Scientist: How does a small helical protein grip a site where greasy side chains lie among charges and exposed loop backbone? The target is CheD, a probable chemoreceptor glutamine deamidase from Gammaproteobacteria.

The target sequence: MFRSGSSSAGYLPGAKIMTTLSDLVVQPGEWYFGQAPARISTLLGSCVAVTVWHPILRCGGLCHYLLPNRPTSADALTVPNARYGVDALELLRCEMIGQAPLSEYHISCFGGAVMFSGNQKVGESNAELAHKWLRLHSITPKQEVLGGNKGRKIKMDLATGGIHMEVLDLEWSQGAGI

The starting 71-residue minibinder: KKKKKKKSEEDIEIMVKRLIKLKKLLERIEKSGGFSEEARAALQQMIVKLYFKIIEQFGISSEELKKFLRR

Colleague: It has to cover nonpolar surface without stranding polar groups. All structures here are computed, and each mutation's effect is inferred from the modelled interface rather than measured.

Scientist: The first round makes E37D, F52T and K66G in the binder. On the target, Glu37 touches Leu67, Phe52 lies against Leu43, Arg152, Lys153 and Leu168, and Lys66 meets Glu171. Is the variant predicted to bind more tightly?

Colleague: No, less tightly, so the start remains the incumbent. Asp37 shifts to Val122, Thr52 keeps only Leu43, and Gly66 has no lasting partner. Losing the ring's coverage may contribute.

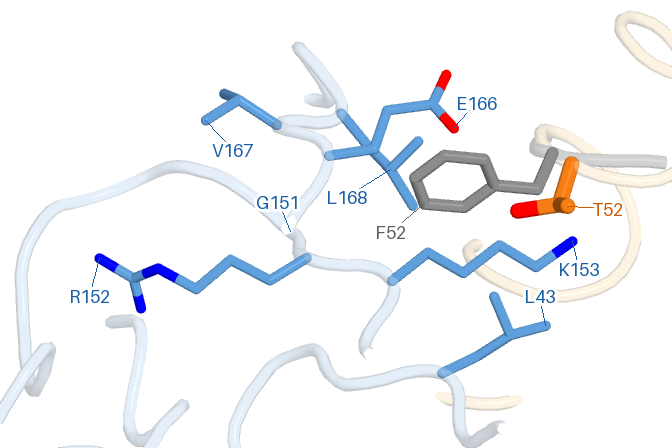
F52T near target Leu43, Lys153 and Leu168, with the old side chain gray, the new one orange and target residues blue. The close-ups each come from a single predicted structure, whose polar contacts are dashed; only those that persist from model to model count as bonds in the text.

Scientist: Take E30R and R70W. Glu30 grazes target Ser117, Gly118 and Asn119, while Arg70 has no steady partner. Do the predictions count these as beneficial?

Colleague: No, detrimental. The binder cannot be placed with confidence, and the sparse original contacts don't explain why.

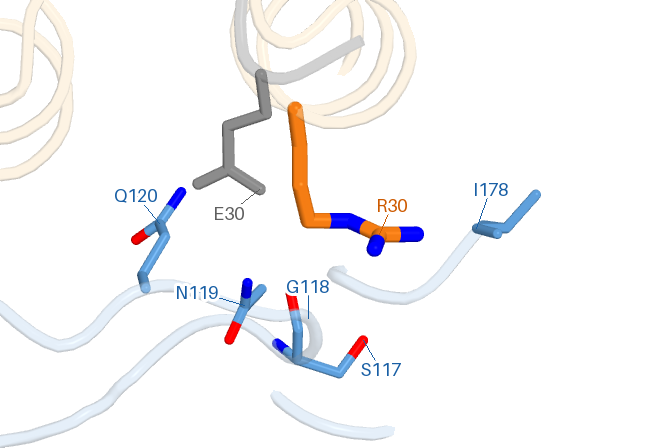
E30R beside target Ser117, Gly118 and Asn119.

Scientist: What about L26K, I47V and Y51F? Leu26 touches target Phe116, Ile47 touches Phe116 and Trp172, and Tyr51 covers Leu168, Leu170 and Trp172. Would that be a step backward?

Colleague: Yes, predicted binding worsens, and no reliable pose emerges. A charged lysine and a shorter valine may both suit the aromatic patch poorly, though the mutations can't be separated.

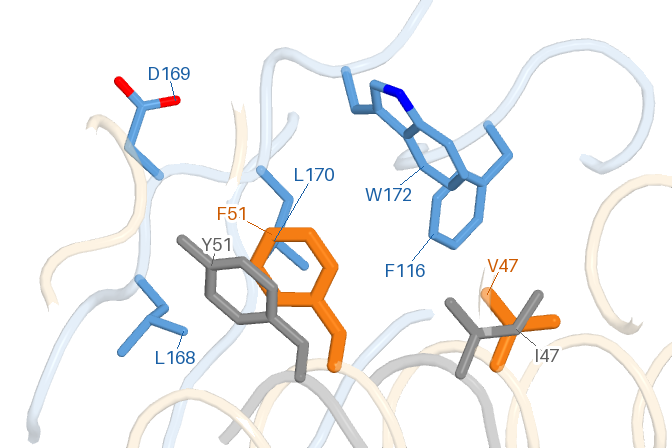
Y51F and I47V near target Phe116, Leu168, Leu170 and Trp172.

Scientist: Next come L26V, I47L, F52Y and I55T. The first two sites touch target Phe116, Phe52 covers Leu43 and its neighbours, and Ile55 brushes Leu168. Do they loosen the hold?

Colleague: No, the predicted hold is essentially unaffected. Val26 and Leu47 still reach Phe116, Tyr52 hydrogen-bonds to Lys153, and Thr55 drops out of contact. Keeping similar chemistry at the main contacts probably preserves the fit.

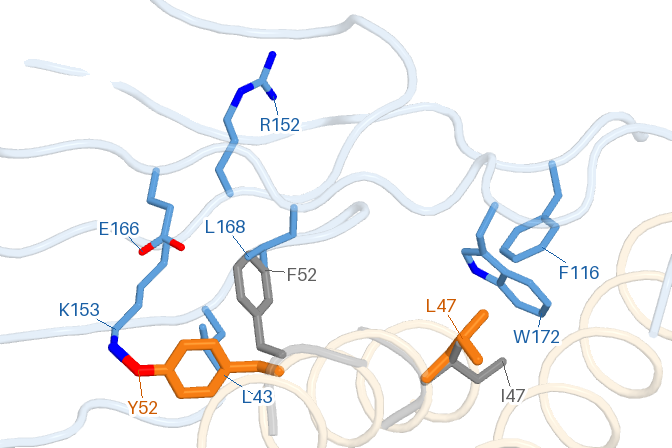
F52Y and I47L near target Leu43, Phe116, Lys153 and Trp172.

Scientist: Now E38D, K49G, F52Y and R70N. Glu38 touches target Leu67, forms a salt bridge with Arg83 and hydrogen-bonds to Tyr84. Lys49 and Phe52 share Leu43, and Arg70 is free. Stronger or weaker?

Colleague: Neither; predicted binding stays about the same. Asp38 keeps those interactions, suggesting a shorter acid can serve. Gly49 scarcely reaches Leu43, and Tyr52 hydrogen-bonds to Glu166.

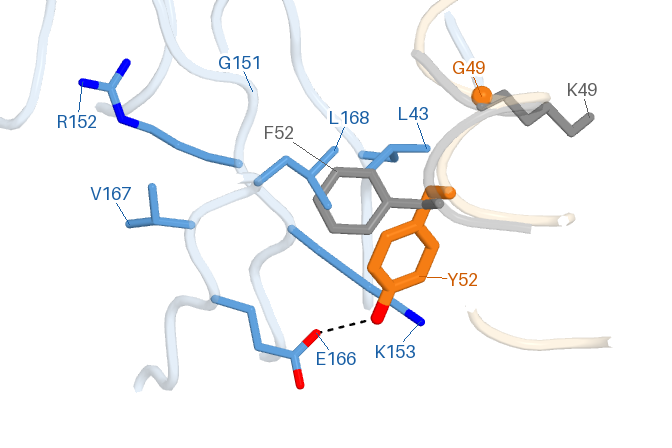
F52Y and K49G near target Leu43, Lys153 and Glu166.

Scientist: Consider A42E, Y51W and E56Q. Ala42 skims target Leu66, Tyr51 rests on Leu168, Leu170 and Trp172, and Glu56 pairs with Lys153 near Glu166. An improvement?

Colleague: No, modelled binding is neither better nor worse. Trp51 keeps tyrosine's partners and Glu42 stays peripheral. Gln56 gives up a salt bridge but also a repulsion, which may cancel.

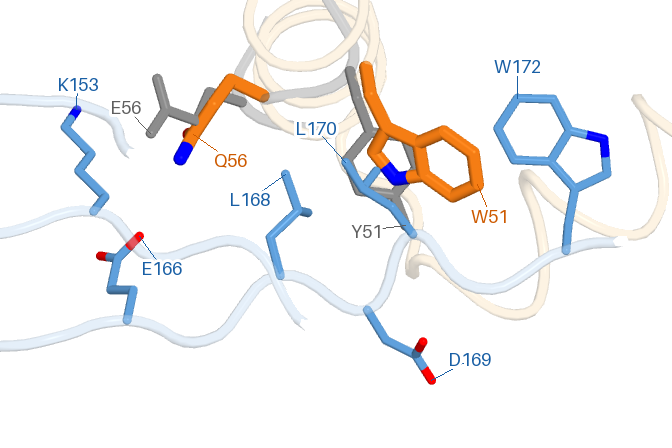
Y51W and E56Q near target Lys153, Glu166, Leu170 and Trp172.

Scientist: With K23V, R40L and L69H, Lys23 and Leu69 start against target Trp172, and Arg40 has no regular contact. Is the variant expected to bind more tightly than the incumbent?

Colleague: No, about as tightly. Val23 moves to Phe116, perhaps merely trading rings. His69 stays on Trp172 and hydrogen-bonds to its backbone, while Leu40 finds no partner.

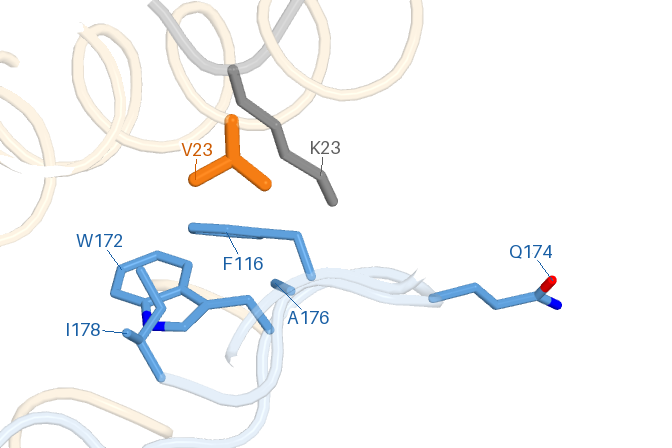
K23V near target Phe116 and Trp172.

Scientist: This round has E30A, V48T, E56P and K66E. Glu30 skirts the target's Gly118 loop, Val48 touches Met115, Glu56 pairs with Lys153, and Lys66 meets Glu171. Are they beneficial?

Colleague: No, they are predicted to be severely detrimental, leaving the pose uncertain. Proline could disrupt helix 2, threonine brings a hydroxyl to a greasy contact, and Glu66 could repel Glu171.

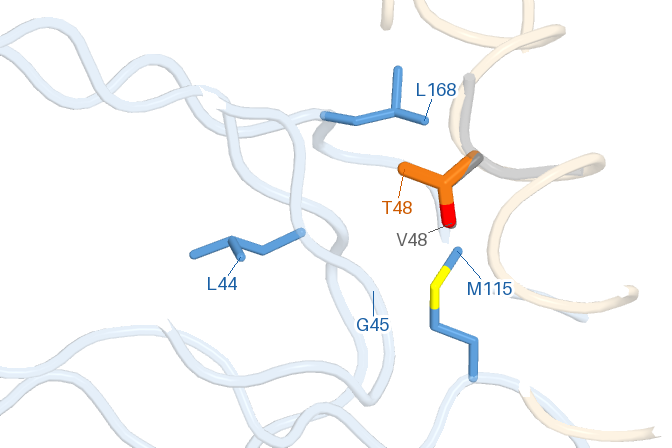
V48T near target Leu44 and Met115.

Scientist: Then K23R, E38P and Q45N. Lys23 leans on target Trp172, Glu38 binds Arg83 and Tyr84, and Gln45 touches Pro28 and hydrogen-bonds to Leu43's backbone. A step backward?

Colleague: Yes, predicted binding worsens sharply, without a dependable pose. Proline removes the acid, and asparagine may be too short to reach that backbone.

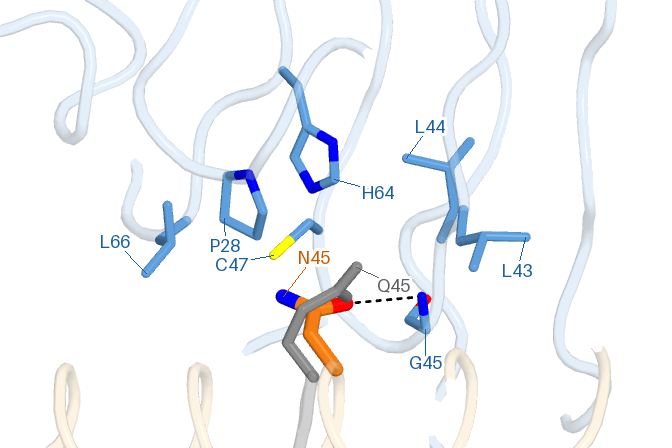
Q45N near target Pro28 and Leu43.

Scientist: How about E30W, E38Q, I47V and I55V? Glu30 and Ile55 make glancing contacts, Glu38 pairs with target Arg83, and Ile47 spans Phe116 and Trp172. Do they reduce the hold?

Colleague: Yes, the predicted hold is reduced. Trp30 gains Phe116 and Gly118, but Gln38 loses the salt bridge and the Tyr84 hydrogen bond, Val47 loses Phe116, and Val55 disengages. Those losses plausibly outweigh the gain.

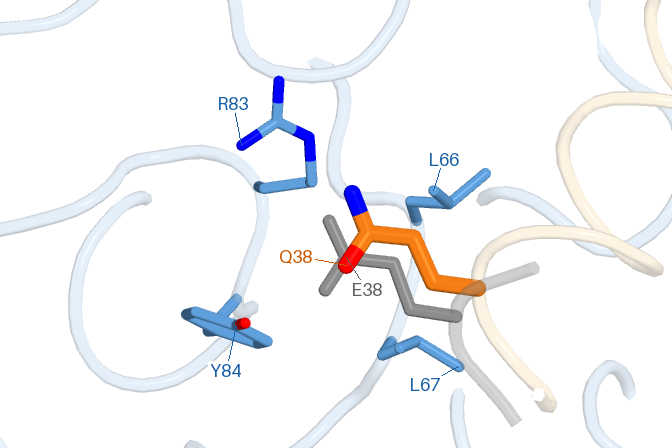
E38Q near target Leu67, Arg83 and Tyr84.

Scientist: Take K23A, R40K and F52Y, with Lys23 on target Trp172, Arg40 unpartnered, and Phe52 over Leu43, Lys153 and Leu168. Is binding predicted to strengthen or weaken?

Colleague: Neither, so the start is still the incumbent. Ala23 touches Trp172 and Ile178, and Lys40 stays free. Tyr52 hydrogen-bonds to Lys153, but binder Glu56 loses its salt bridge there, possibly an even exchange.

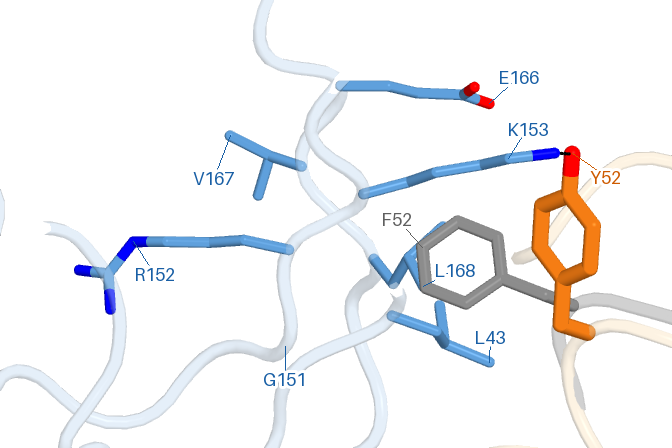
F52Y near target Leu43, Lys153 and Leu168.

Scientist: Next are K23L and K66N, replacing the lysines against target Trp172 and Glu171. Is that an improvement?

Colleague: Yes, a large predicted improvement, and both pass into the new incumbent. Leu23 spans Phe116 and Trp172, which neither valine nor alanine does. Asn66's amide hydrogen-bonds to the backbone of Asp169 and Glu171. Binder Ile20 and Glu27 also engage Trp172. Together the mutations seem to secure that loop, though neither is tested alone.

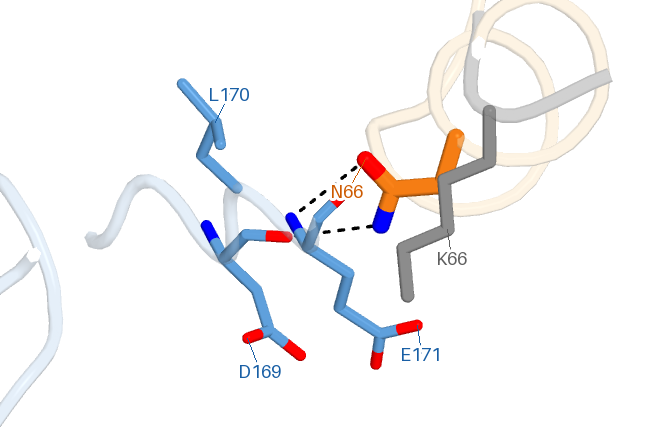
K66N beside target Asp169, Leu170 and Glu171.

Scientist: On that design, consider E27D and E38P. Glu27 hydrogen-bonds to target Trp172 and touches Gln174, while Glu38 holds Arg83 and Tyr84. Tighter than the incumbent?

Colleague: No, predicted binding is less tight. Asp27 keeps the hydrogen bond, but Pro38 retains only Leu67. The missing acid is a likely cause, since every round that removes it fares worse.

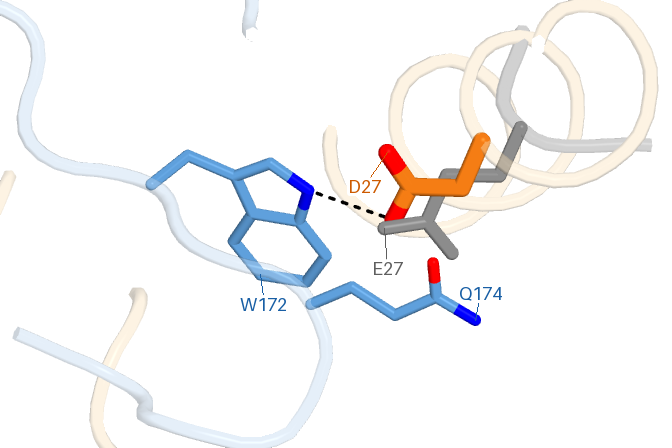
E27D near target Trp172 and Gln174.

Scientist: Now L26M, Q44D and Y51F. Leu26 and Gln44 rest on target Phe116, and Tyr51 touches Leu170 and hydrogen-bonds to Asp169's backbone. Are these beneficial?

Colleague: Yes, beneficial in the prediction, and all three join the incumbent. Met26 keeps Phe116, and Phe51 covers Leu168 and Leu170. Asp44 hydrogen-bonds to Ser46, its backbone and Asn119, while binder Arg40 now bonds to Gly118 and Asn119. A short carboxylate seems well suited to these loop donors, although the credit belongs to the set.

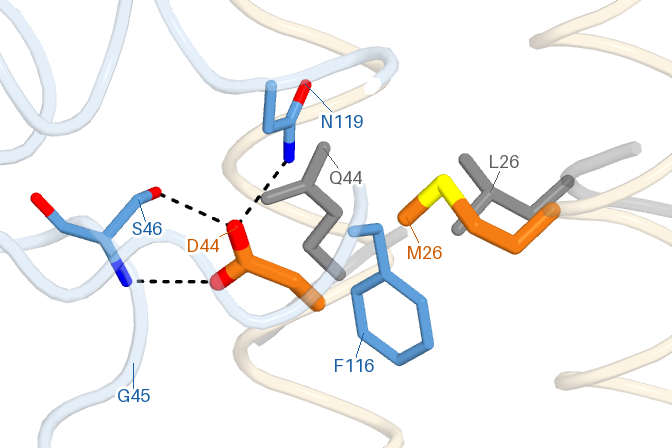
Q44D and L26M near target Ser46, Phe116 and Asn119.

Scientist: What of E27K, E37L, Q45F and F52M? Glu27 bonds to target Trp172, Glu37 touches Val122, Gln45 bonds to Leu43's backbone, and Phe52 covers the patch from Leu43 to Leu168. A step backward?

Colleague: No, predicted binding more or less stands still, and the incumbent stays. Lys27 loses Trp172, Leu37 keeps Val122, and Met52 retains only Leu43 and Leu168. Phe45 lies against Pro28, Leu43 and His64, so added packing may offset lost hydrogen bonds.

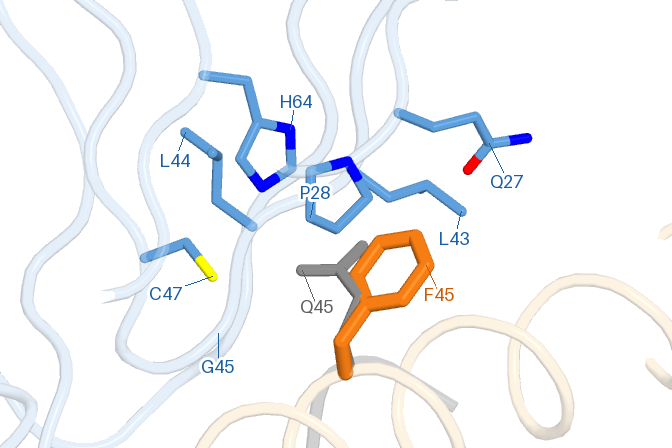
Q45F near target Pro28, Leu43 and His64.

Scientist: Consider E27D, E30L, E37D and F52Y. Glu27 bonds to target Trp172, Glu30 touches Gly118, Glu37 touches Val122, and Phe52 spans Leu43, Lys153 and Leu168. Does the hold weaken?

Colleague: No, the predicted hold becomes firmer, and all four are kept. Asp27 retains its hydrogen bond, Leu30 covers Gly118 and Asn119, Asp37 forms a salt bridge with Lys121, and Tyr52 hydrogen-bonds to Lys153. The added packing and charge pairing may help. Still, both aspartates appear in losing rounds and Tyr52 in neutral ones, so context may matter.

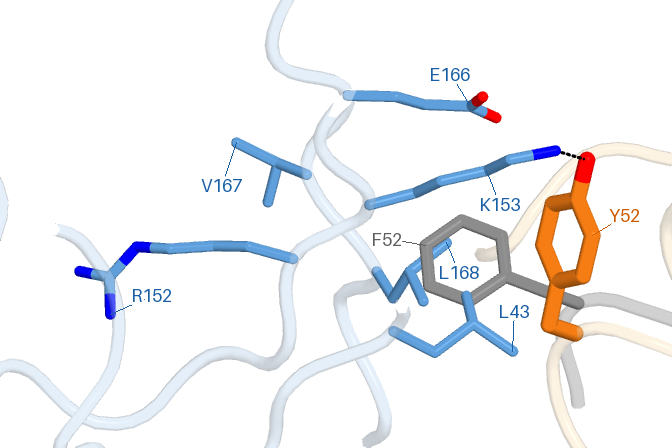
F52Y near target Leu43, Lys153 and Leu168.

Scientist: Which design is best overall?

Colleague: That one, with a confidently modelled interface and predicted binding far better than the start's: KKKKKKKSEEDIEIMVKRLIKLLKLMDRILKSGGFSDEARAALDQMIVKLFYKIIEQFGISSEELNKFLRR

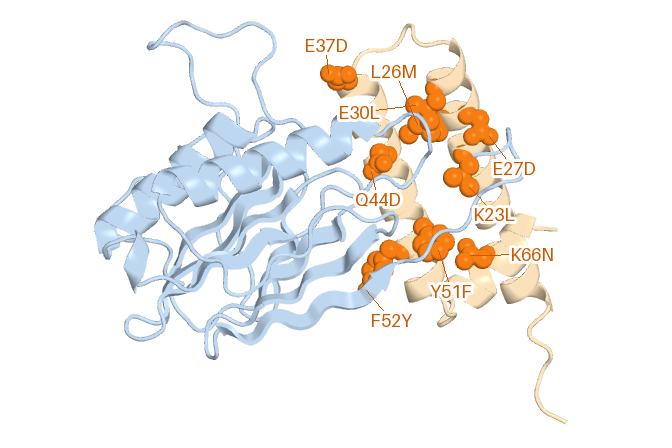
The final complex, with the target pale blue, the binder pale orange and side chains that differ from the start as orange spheres.

Scientist: So what does this target want from a binder?

Colleague: The predictions favor nonpolar side chains around target Phe116 and Trp172, from binder Ile20, Leu23, Met26 and Ile47, with Leu30 against the Gly118 loop. They favor nonpolar Val48 near Leu44, and rings at binder positions 51 and 52 over Leu170, Leu168 and Leu43.

The favored polar groups have specific target partners: Asp27 with Trp172, Asp37 with Lys121, an acid at 38 with Arg83 and Tyr84, Arg40 with Asn119, and Asp44 with Ser46. Gln45 and Asn66 satisfy exposed backbone.

They disfavor proline in helix 2, losing the acid at 38, lysine at 26, valine at 47, and threonine at 48 or 52. Each comes bundled with other mutations, so those warnings are inferences.